# A minibinder against Nitrospira glutathione S-transferase

The binder covered a broad surface of Nitrospira glutathione S-transferase, comprising a strand near the amino terminus and several helices bearing aromatic, aliphatic and charged side chains. The 64-residue design paired its first strand with the target's strand and laid its second helix across the helical surface.

Target sequence: MPYLVDGNRGICDVTDFGQEVAHYVDRRDRLNLFPKGFDGLQLILSRYVENDLESVGFKVNDTYVIPTRPLIERTMLIRHKERKFGRGCVQEWTSHRRYLRAQFAELLKPIDDMLAASPFLLTDRSLFVDYNLYGVLGNYLFNGKIKLPNLKRLRRWHQAMNTKQ

Starting binder: MEYVLKMRVDNGSEIEVDLEEEDEEAVLEAAAAAMPPLSSASDFEQFRFFLKLAPMLRAILRRR

All structures and binding effects described here, however plausible, were predicted rather than measured. Each candidate was made from, and compared with, the best design so far, called the template.

## 1. Glu14Ser, Leu53Ile, Leu57Phe and Ile60Leu

With Glu14Ser, Leu53Ile, Leu57Phe and Ile60Leu, the candidate was expected to be a much weaker binder. In the second helix, Leu60 kept target Leu33 and Tyr131 but exchanged Val25 for Ala22 and Leu31, while Phe57 also reached Ala22. Ser14 lost the hydrogen bond to target Tyr3. Either that loss or the altered hydrophobic fit could have been responsible.

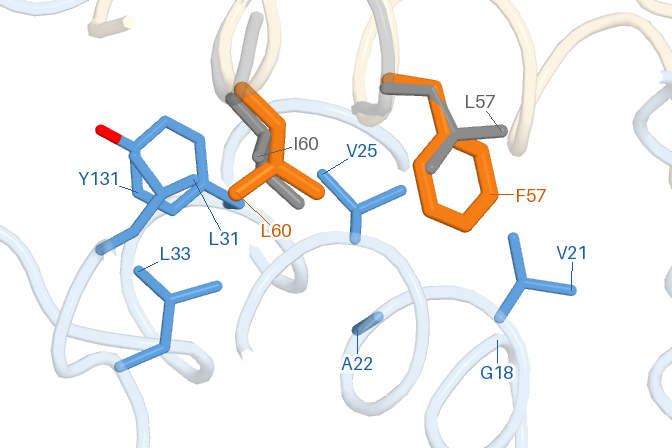
Ile60Leu and Leu57Phe, with old side chains gray, new ones orange, and target residues including Val21, Val25 and Tyr131 blue. In every panel, a dashed line is a polar contact in that particular model; the discussion ignores those that don't recur across predictions.

## 2. Lys6Leu and Ala59Met

Lys6Leu and Ala59Met gave a predicted weaker binder. Both positions kept their partners, target Tyr3 and Val5 for the first and Tyr131 and Tyr134 for the second. However, binder Glu14 and Arg62 lost hydrogen bonds, suggesting an indirect cost.

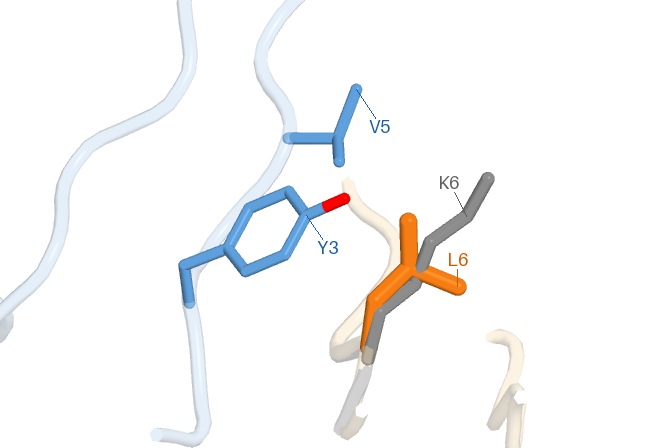
Lys6Leu beside target Tyr3 and Val5.

## 3. Leu5Ile, Met56Trp, Ile60Val and Arg64Trp

A much weaker binder was expected from Leu5Ile, Met56Trp, Ile60Val and Arg64Trp. Trp56 traded target Gly18 for Ala22, the shorter Val60 lost target Val25 and Leu33, and terminal Trp64 gave up target Asp29 and Lys164 for Leu31. The end of the second helix probably sat less snugly.

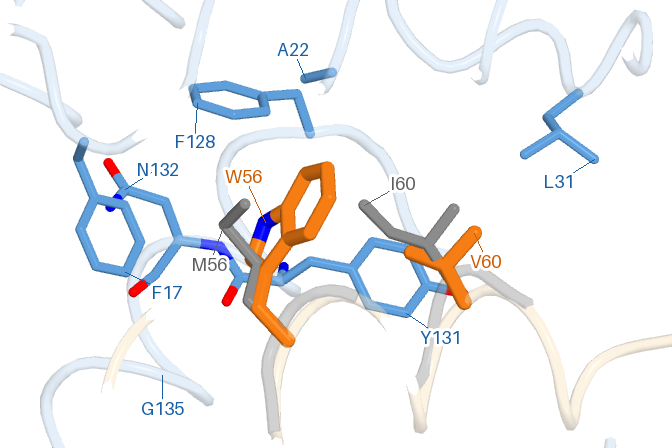
Met56Trp and Ile60Val near target Ala22, Phe128 and Tyr131.

## 4. Met1Asn, Ser39Leu, Met56Tyr and Arg64Lys

The combination of Met1Asn, Ser39Leu, Met56Tyr and Arg64Lys was predicted to make a much weaker binder. Yet Tyr56 packed more widely than methionine and hydrogen-bonded to the backbone of target Gly18, while Lys64 formed a salt bridge with target Asp29. These gains did not explain the result, although a rigid ring at position 56 may have fitted poorly.

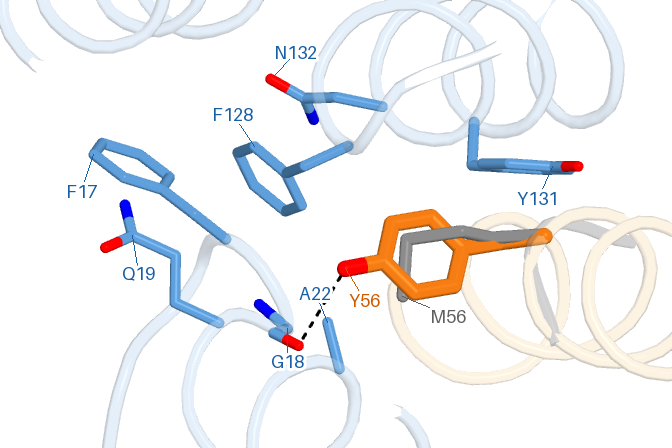
Met56Tyr among target Gly18, Phe128, Tyr131 and Asn132.

## 5. Tyr3Phe and Lys6Arg

Tyr3Phe with Lys6Arg left expected binding about the same, and the template stood. Binder Phe3 still lay against target Leu4 and Asp6, exchanging Val25 for Arg28, and Arg6 preserved the strand pairing. Keeping a ring and a positive charge apparently sufficed.

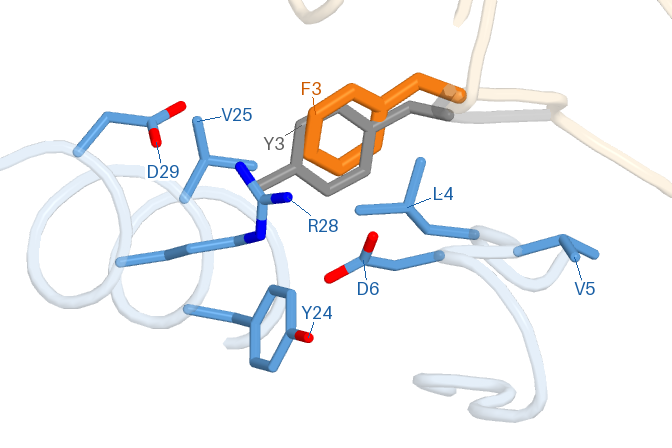
Binder Tyr3Phe beside target Leu4, Asp6 and Arg28.

## 6. Met1Leu, Leu5Asn, Phe44Leu and Arg64Thr

The candidate carrying Met1Leu, Leu5Asn, Phe44Leu and Arg64Thr was expected to be a much weaker binder. Early in the second helix, Phe44 had spanned target Asp62, Leu77 and Lys81, whereas leucine reached only Leu77. Thr64 lost the backbone hydrogen bond to target Lys164, and asparagine may have destabilized the first strand.

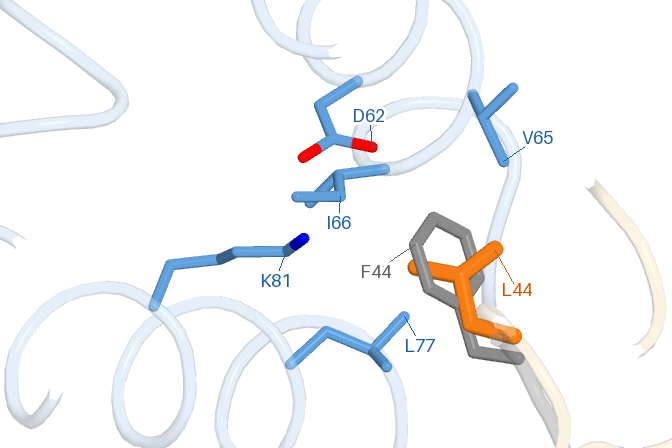
Phe44Leu near target Asp62, Leu77 and Lys81.

## 7. Ala30Gln, Met35Glu, Phe49Ile and Arg63Lys

Ala30Gln, Met35Glu, Phe49Ile and Arg63Lys produced a binder of similar predicted strength and were not retained. Glu35 lost methionine's packing against target Val65 and Arg69. Ile49 still met target Pro2 and Asp16, however, and Lys63 kept a hydrogen bond to target Ser126, which may explain the tolerance.

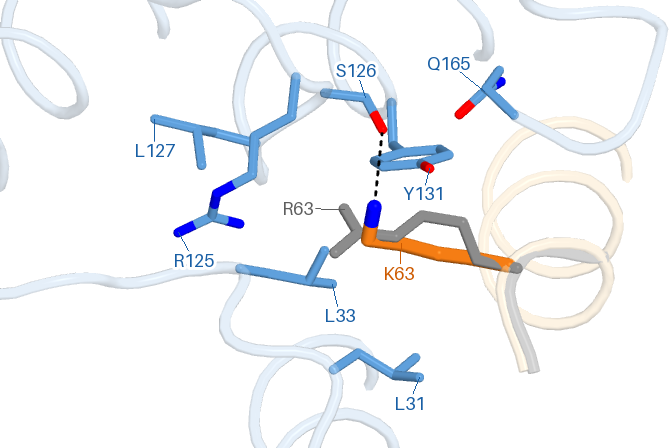
Arg63Lys beside target Leu31, Arg125 and Ser126.

## 8. Gln46Arg, Ile60Glu and Arg64Met

For Gln46Arg, Ile60Glu and Arg64Met, the prediction was a much weaker binder. The candidate could not be placed reliably, so its contacts were unknown. Ile60 had rested among target Val25, Leu33 and Tyr131, where burying a carboxylate would probably be costly.

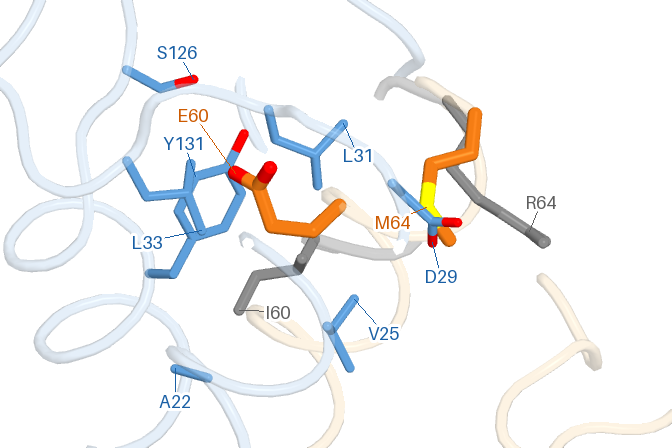
Ile60Glu and Arg64Met overlaid on the template's pose, near target Val25, Asp29 and Tyr131.

## 9. Leu38Arg, Phe44Leu, Leu53Gln and Ile60Asp

Together, Leu38Arg, Phe44Leu, Leu53Gln and Ile60Asp were expected to yield a much weaker binder. Again, no dependable arrangement emerged. Aspartate seemed ill suited to the nonpolar surroundings of binder position 60, but the other replacements also removed hydrophobic bulk.

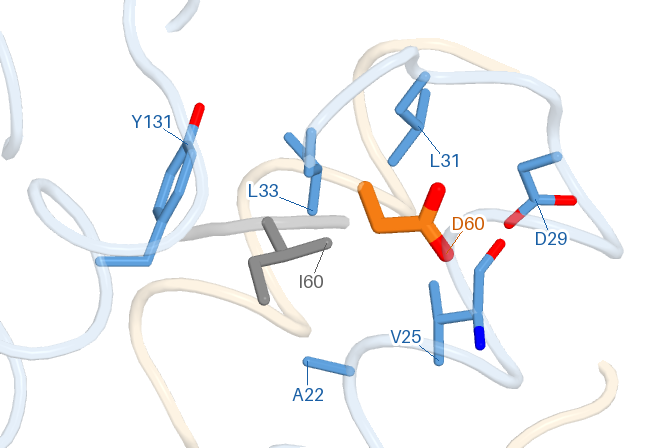
Ile60Asp overlaid on the template's pose, near target Val25, Leu33 and Tyr131.

## 10. Val4Ile, Phe49Ile and Pro55Phe

With Val4Ile, Phe49Ile and Pro55Phe, the candidate was expected to be a stronger binder and became the template. Phe55 kept proline's contacts with target Tyr134 and Gly138 and added Phe142. Glycine leaves room for an incoming ring, and removing proline may also have regularized the helix, where binder Arg48 and Lys52 gained backbone hydrogen bonds to target Asn139. Ile4 preserved the strand pairing and Ile49 packed less widely, so Phe55 was the likeliest contributor, though never tested alone.

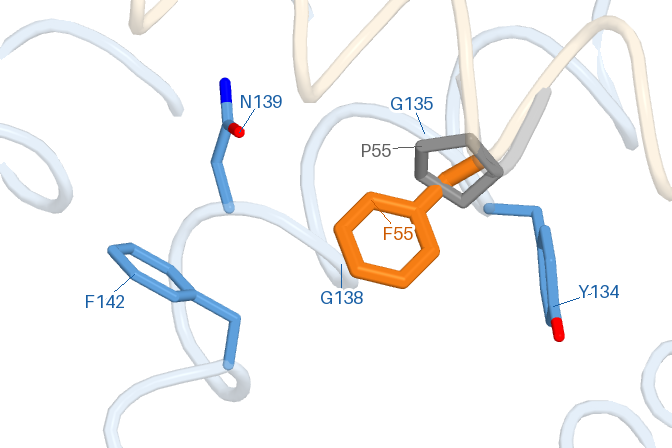
Pro55Phe beside target Tyr134, Gly138 and Phe142.

## 11. Glu14Val, Leu19Glu and Arg48His

Glu14Val, Leu19Glu and Arg48His made a predicted weaker binder. Arg48 had formed salt bridges with target Glu54 and Asp62 and leaned on Phe58, all of which the shorter, largely neutral histidine lost. Val14 also could not hydrogen-bond to target Tyr3 as glutamate had.

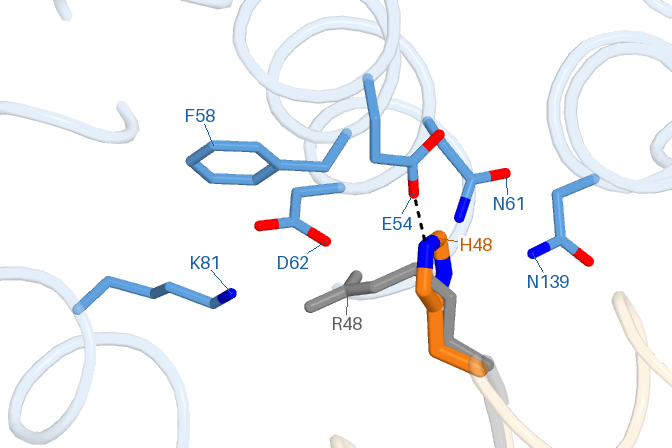
Arg48His near target Glu54, Phe58 and Asp62.

## 12. Glu2Lys and Ala41Pro

A stronger binder was expected from Glu2Lys and Ala41Pro, and both were carried forward. Pro41 added target Met76 to alanine's contact with His80, at the start of the second helix, where proline is readily accommodated. Lys2 only grazed the target, although its charge may have complemented Asp6 there.

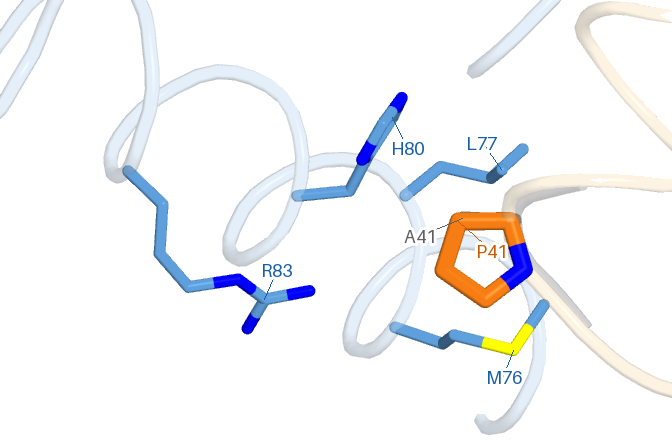
Ala41Pro beside target Met76 and His80.

## 13. Arg8Glu, Ala32Val, Ser39Asn and Met56Glu

Predicted binding was essentially unchanged by Arg8Glu, Ala32Val, Ser39Asn and Met56Glu, so none was kept. Glu8 lost arginine's contacts with target Met1 and Tyr3. Flexible Glu56 still lay against target Tyr131 and gained a hydrogen bond to Asn132, perhaps offsetting repulsion from target Glu50.

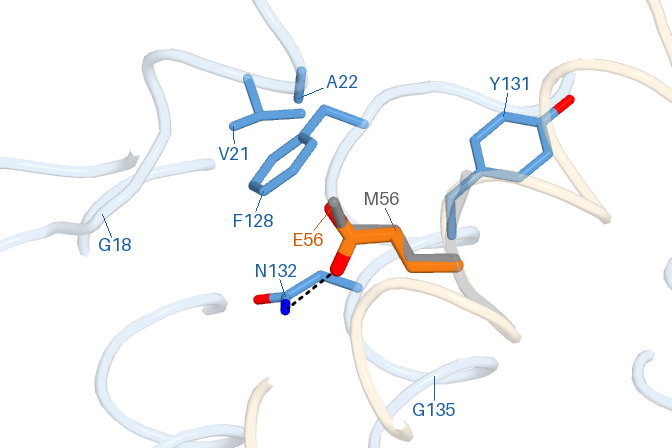
Met56Glu among target Gly18, Tyr131 and Asn132.

## 14. Met1Gly, Asp10Ser, Pro37Arg and Gln46Asn

The candidate bearing Met1Gly, Asp10Ser, Pro37Arg and Gln46Asn was expected to be a stronger binder and replaced the template. Direct contacts offered little explanation: Asn46 drew back from target Met1 and Pro2, and the other new residues made little or no contact. Removing Pro37 may have let the end of the first helix adjust, since binder Met35 and Leu38 gained backbone hydrogen bonds to target Arg69.

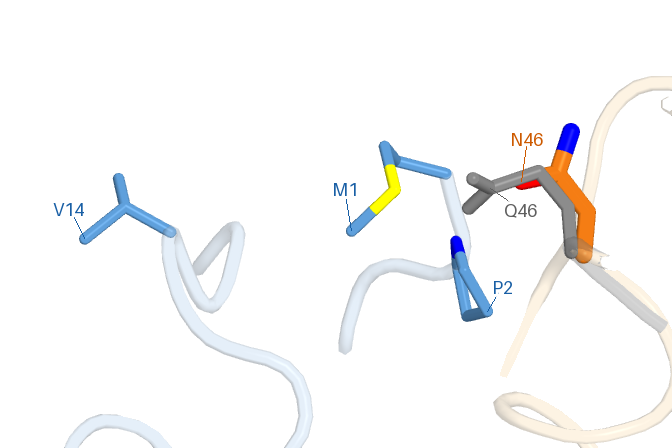
Gln46Asn near target Met1 and Pro2.

## 15. Leu28Gln and Met35Glu

Leu28Gln and Met35Glu gave a binder of comparable expected strength, leaving the template in place. In the first helix, Gln28 still met target Phe142. Glu35 retained the hydrogen bond to target Arg69, which used the binder's backbone and presumably needed no particular side chain.

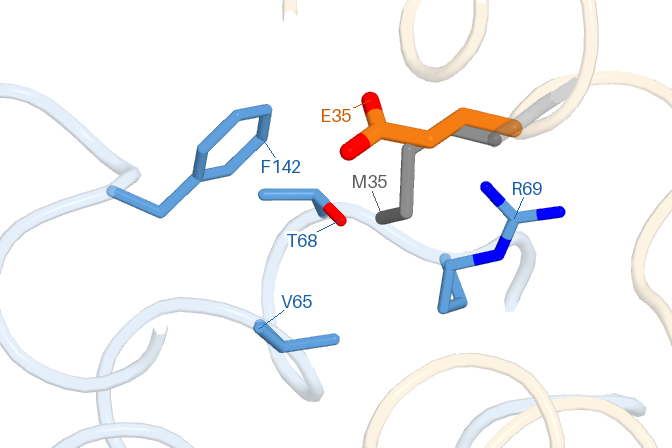
Met35Glu beside target Val65 and Arg69.

## 16. Pro41Phe and Leu51Met

Pairing Pro41Phe with Leu51Met was predicted to give a weaker binder. Proline had touched target Met76, Leu77 and His80, but the larger phenylalanine met only His80. Met51 kept target Phe142 and lost Asn139. Poorer fit at either site could have contributed.

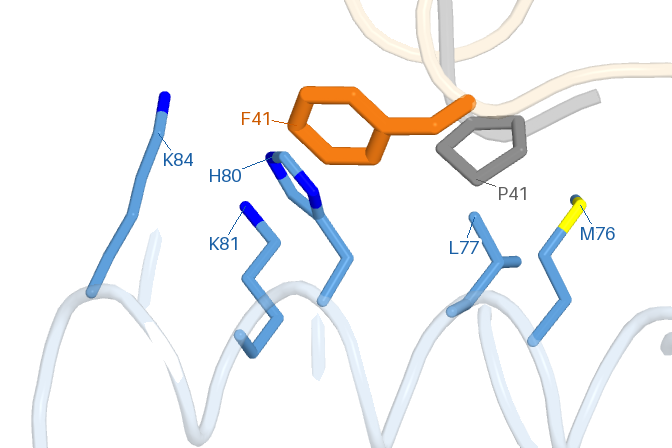
Pro41Phe near target Met76, Leu77 and His80.

## 17. Lys6Leu, Phe50Pro and Leu61Arg

From Lys6Leu, Phe50Pro and Leu61Arg, a much weaker binder was expected. Their own contacts changed too little to explain this: Leu6 kept the strand pairing, Pro50 still met target Pro2, and Arg61 lost only marginal contacts. Proline may instead have distorted the middle of the second helix.

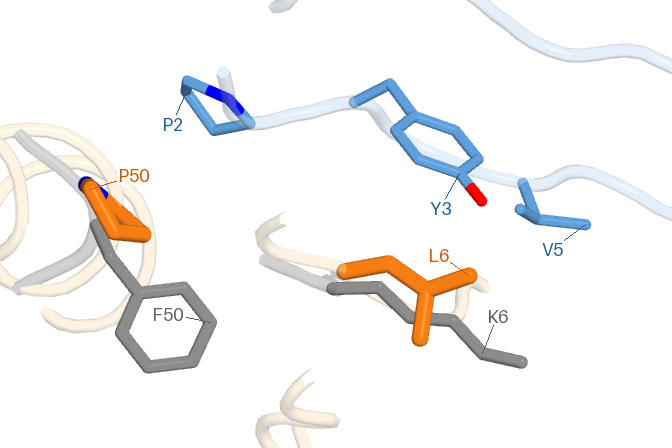
Lys6Leu and Phe50Pro beside target Pro2, Tyr3 and Val5.

## The resulting design

Candidate 14 was the best overall and was expected to be a much stronger binder than the starting design. It carried Met1Gly, Glu2Lys, Val4Ile, Asp10Ser, Pro37Arg, Ala41Pro, Gln46Asn, Phe49Ile and Pro55Phe.

Final binder: GKYILKMRVSNGSEIEVDLEEEDEEAVLEAAAAAMPRLSSPSDFENFRIFLKLAFMLRAILRRR

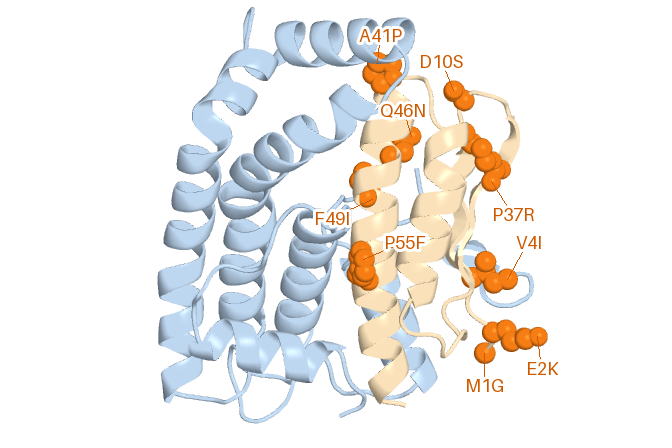
The final complex, with the target pale blue, the binder pale orange and side chains differing from the start as orange spheres.

Because replacements always came in groups, individual preferences remained inferences. The predictions favored backbone pairing through binder positions 4 and 6, with lysine or arginine at 6, and Glu14 hydrogen-bonded to target Tyr3. Along the second helix, they favored proline at 41 and phenylalanine at 44 near target Leu77, arginine at 48 facing target Asp62, and phenylalanine at 55 over target Gly138. Flexible side chains at 56 and isoleucine at 60 suited the surface around target Tyr131. Binder Lys52, paired with target Glu50, was never varied.

The predictions disfavored candidates with aromatic rings at 56, smaller side chains at 44 or 48, or proline at 50. Every candidate that replaced Ile60 or Arg64 also fared much worse, and those with an acid at 60 could not be reliably placed on the target.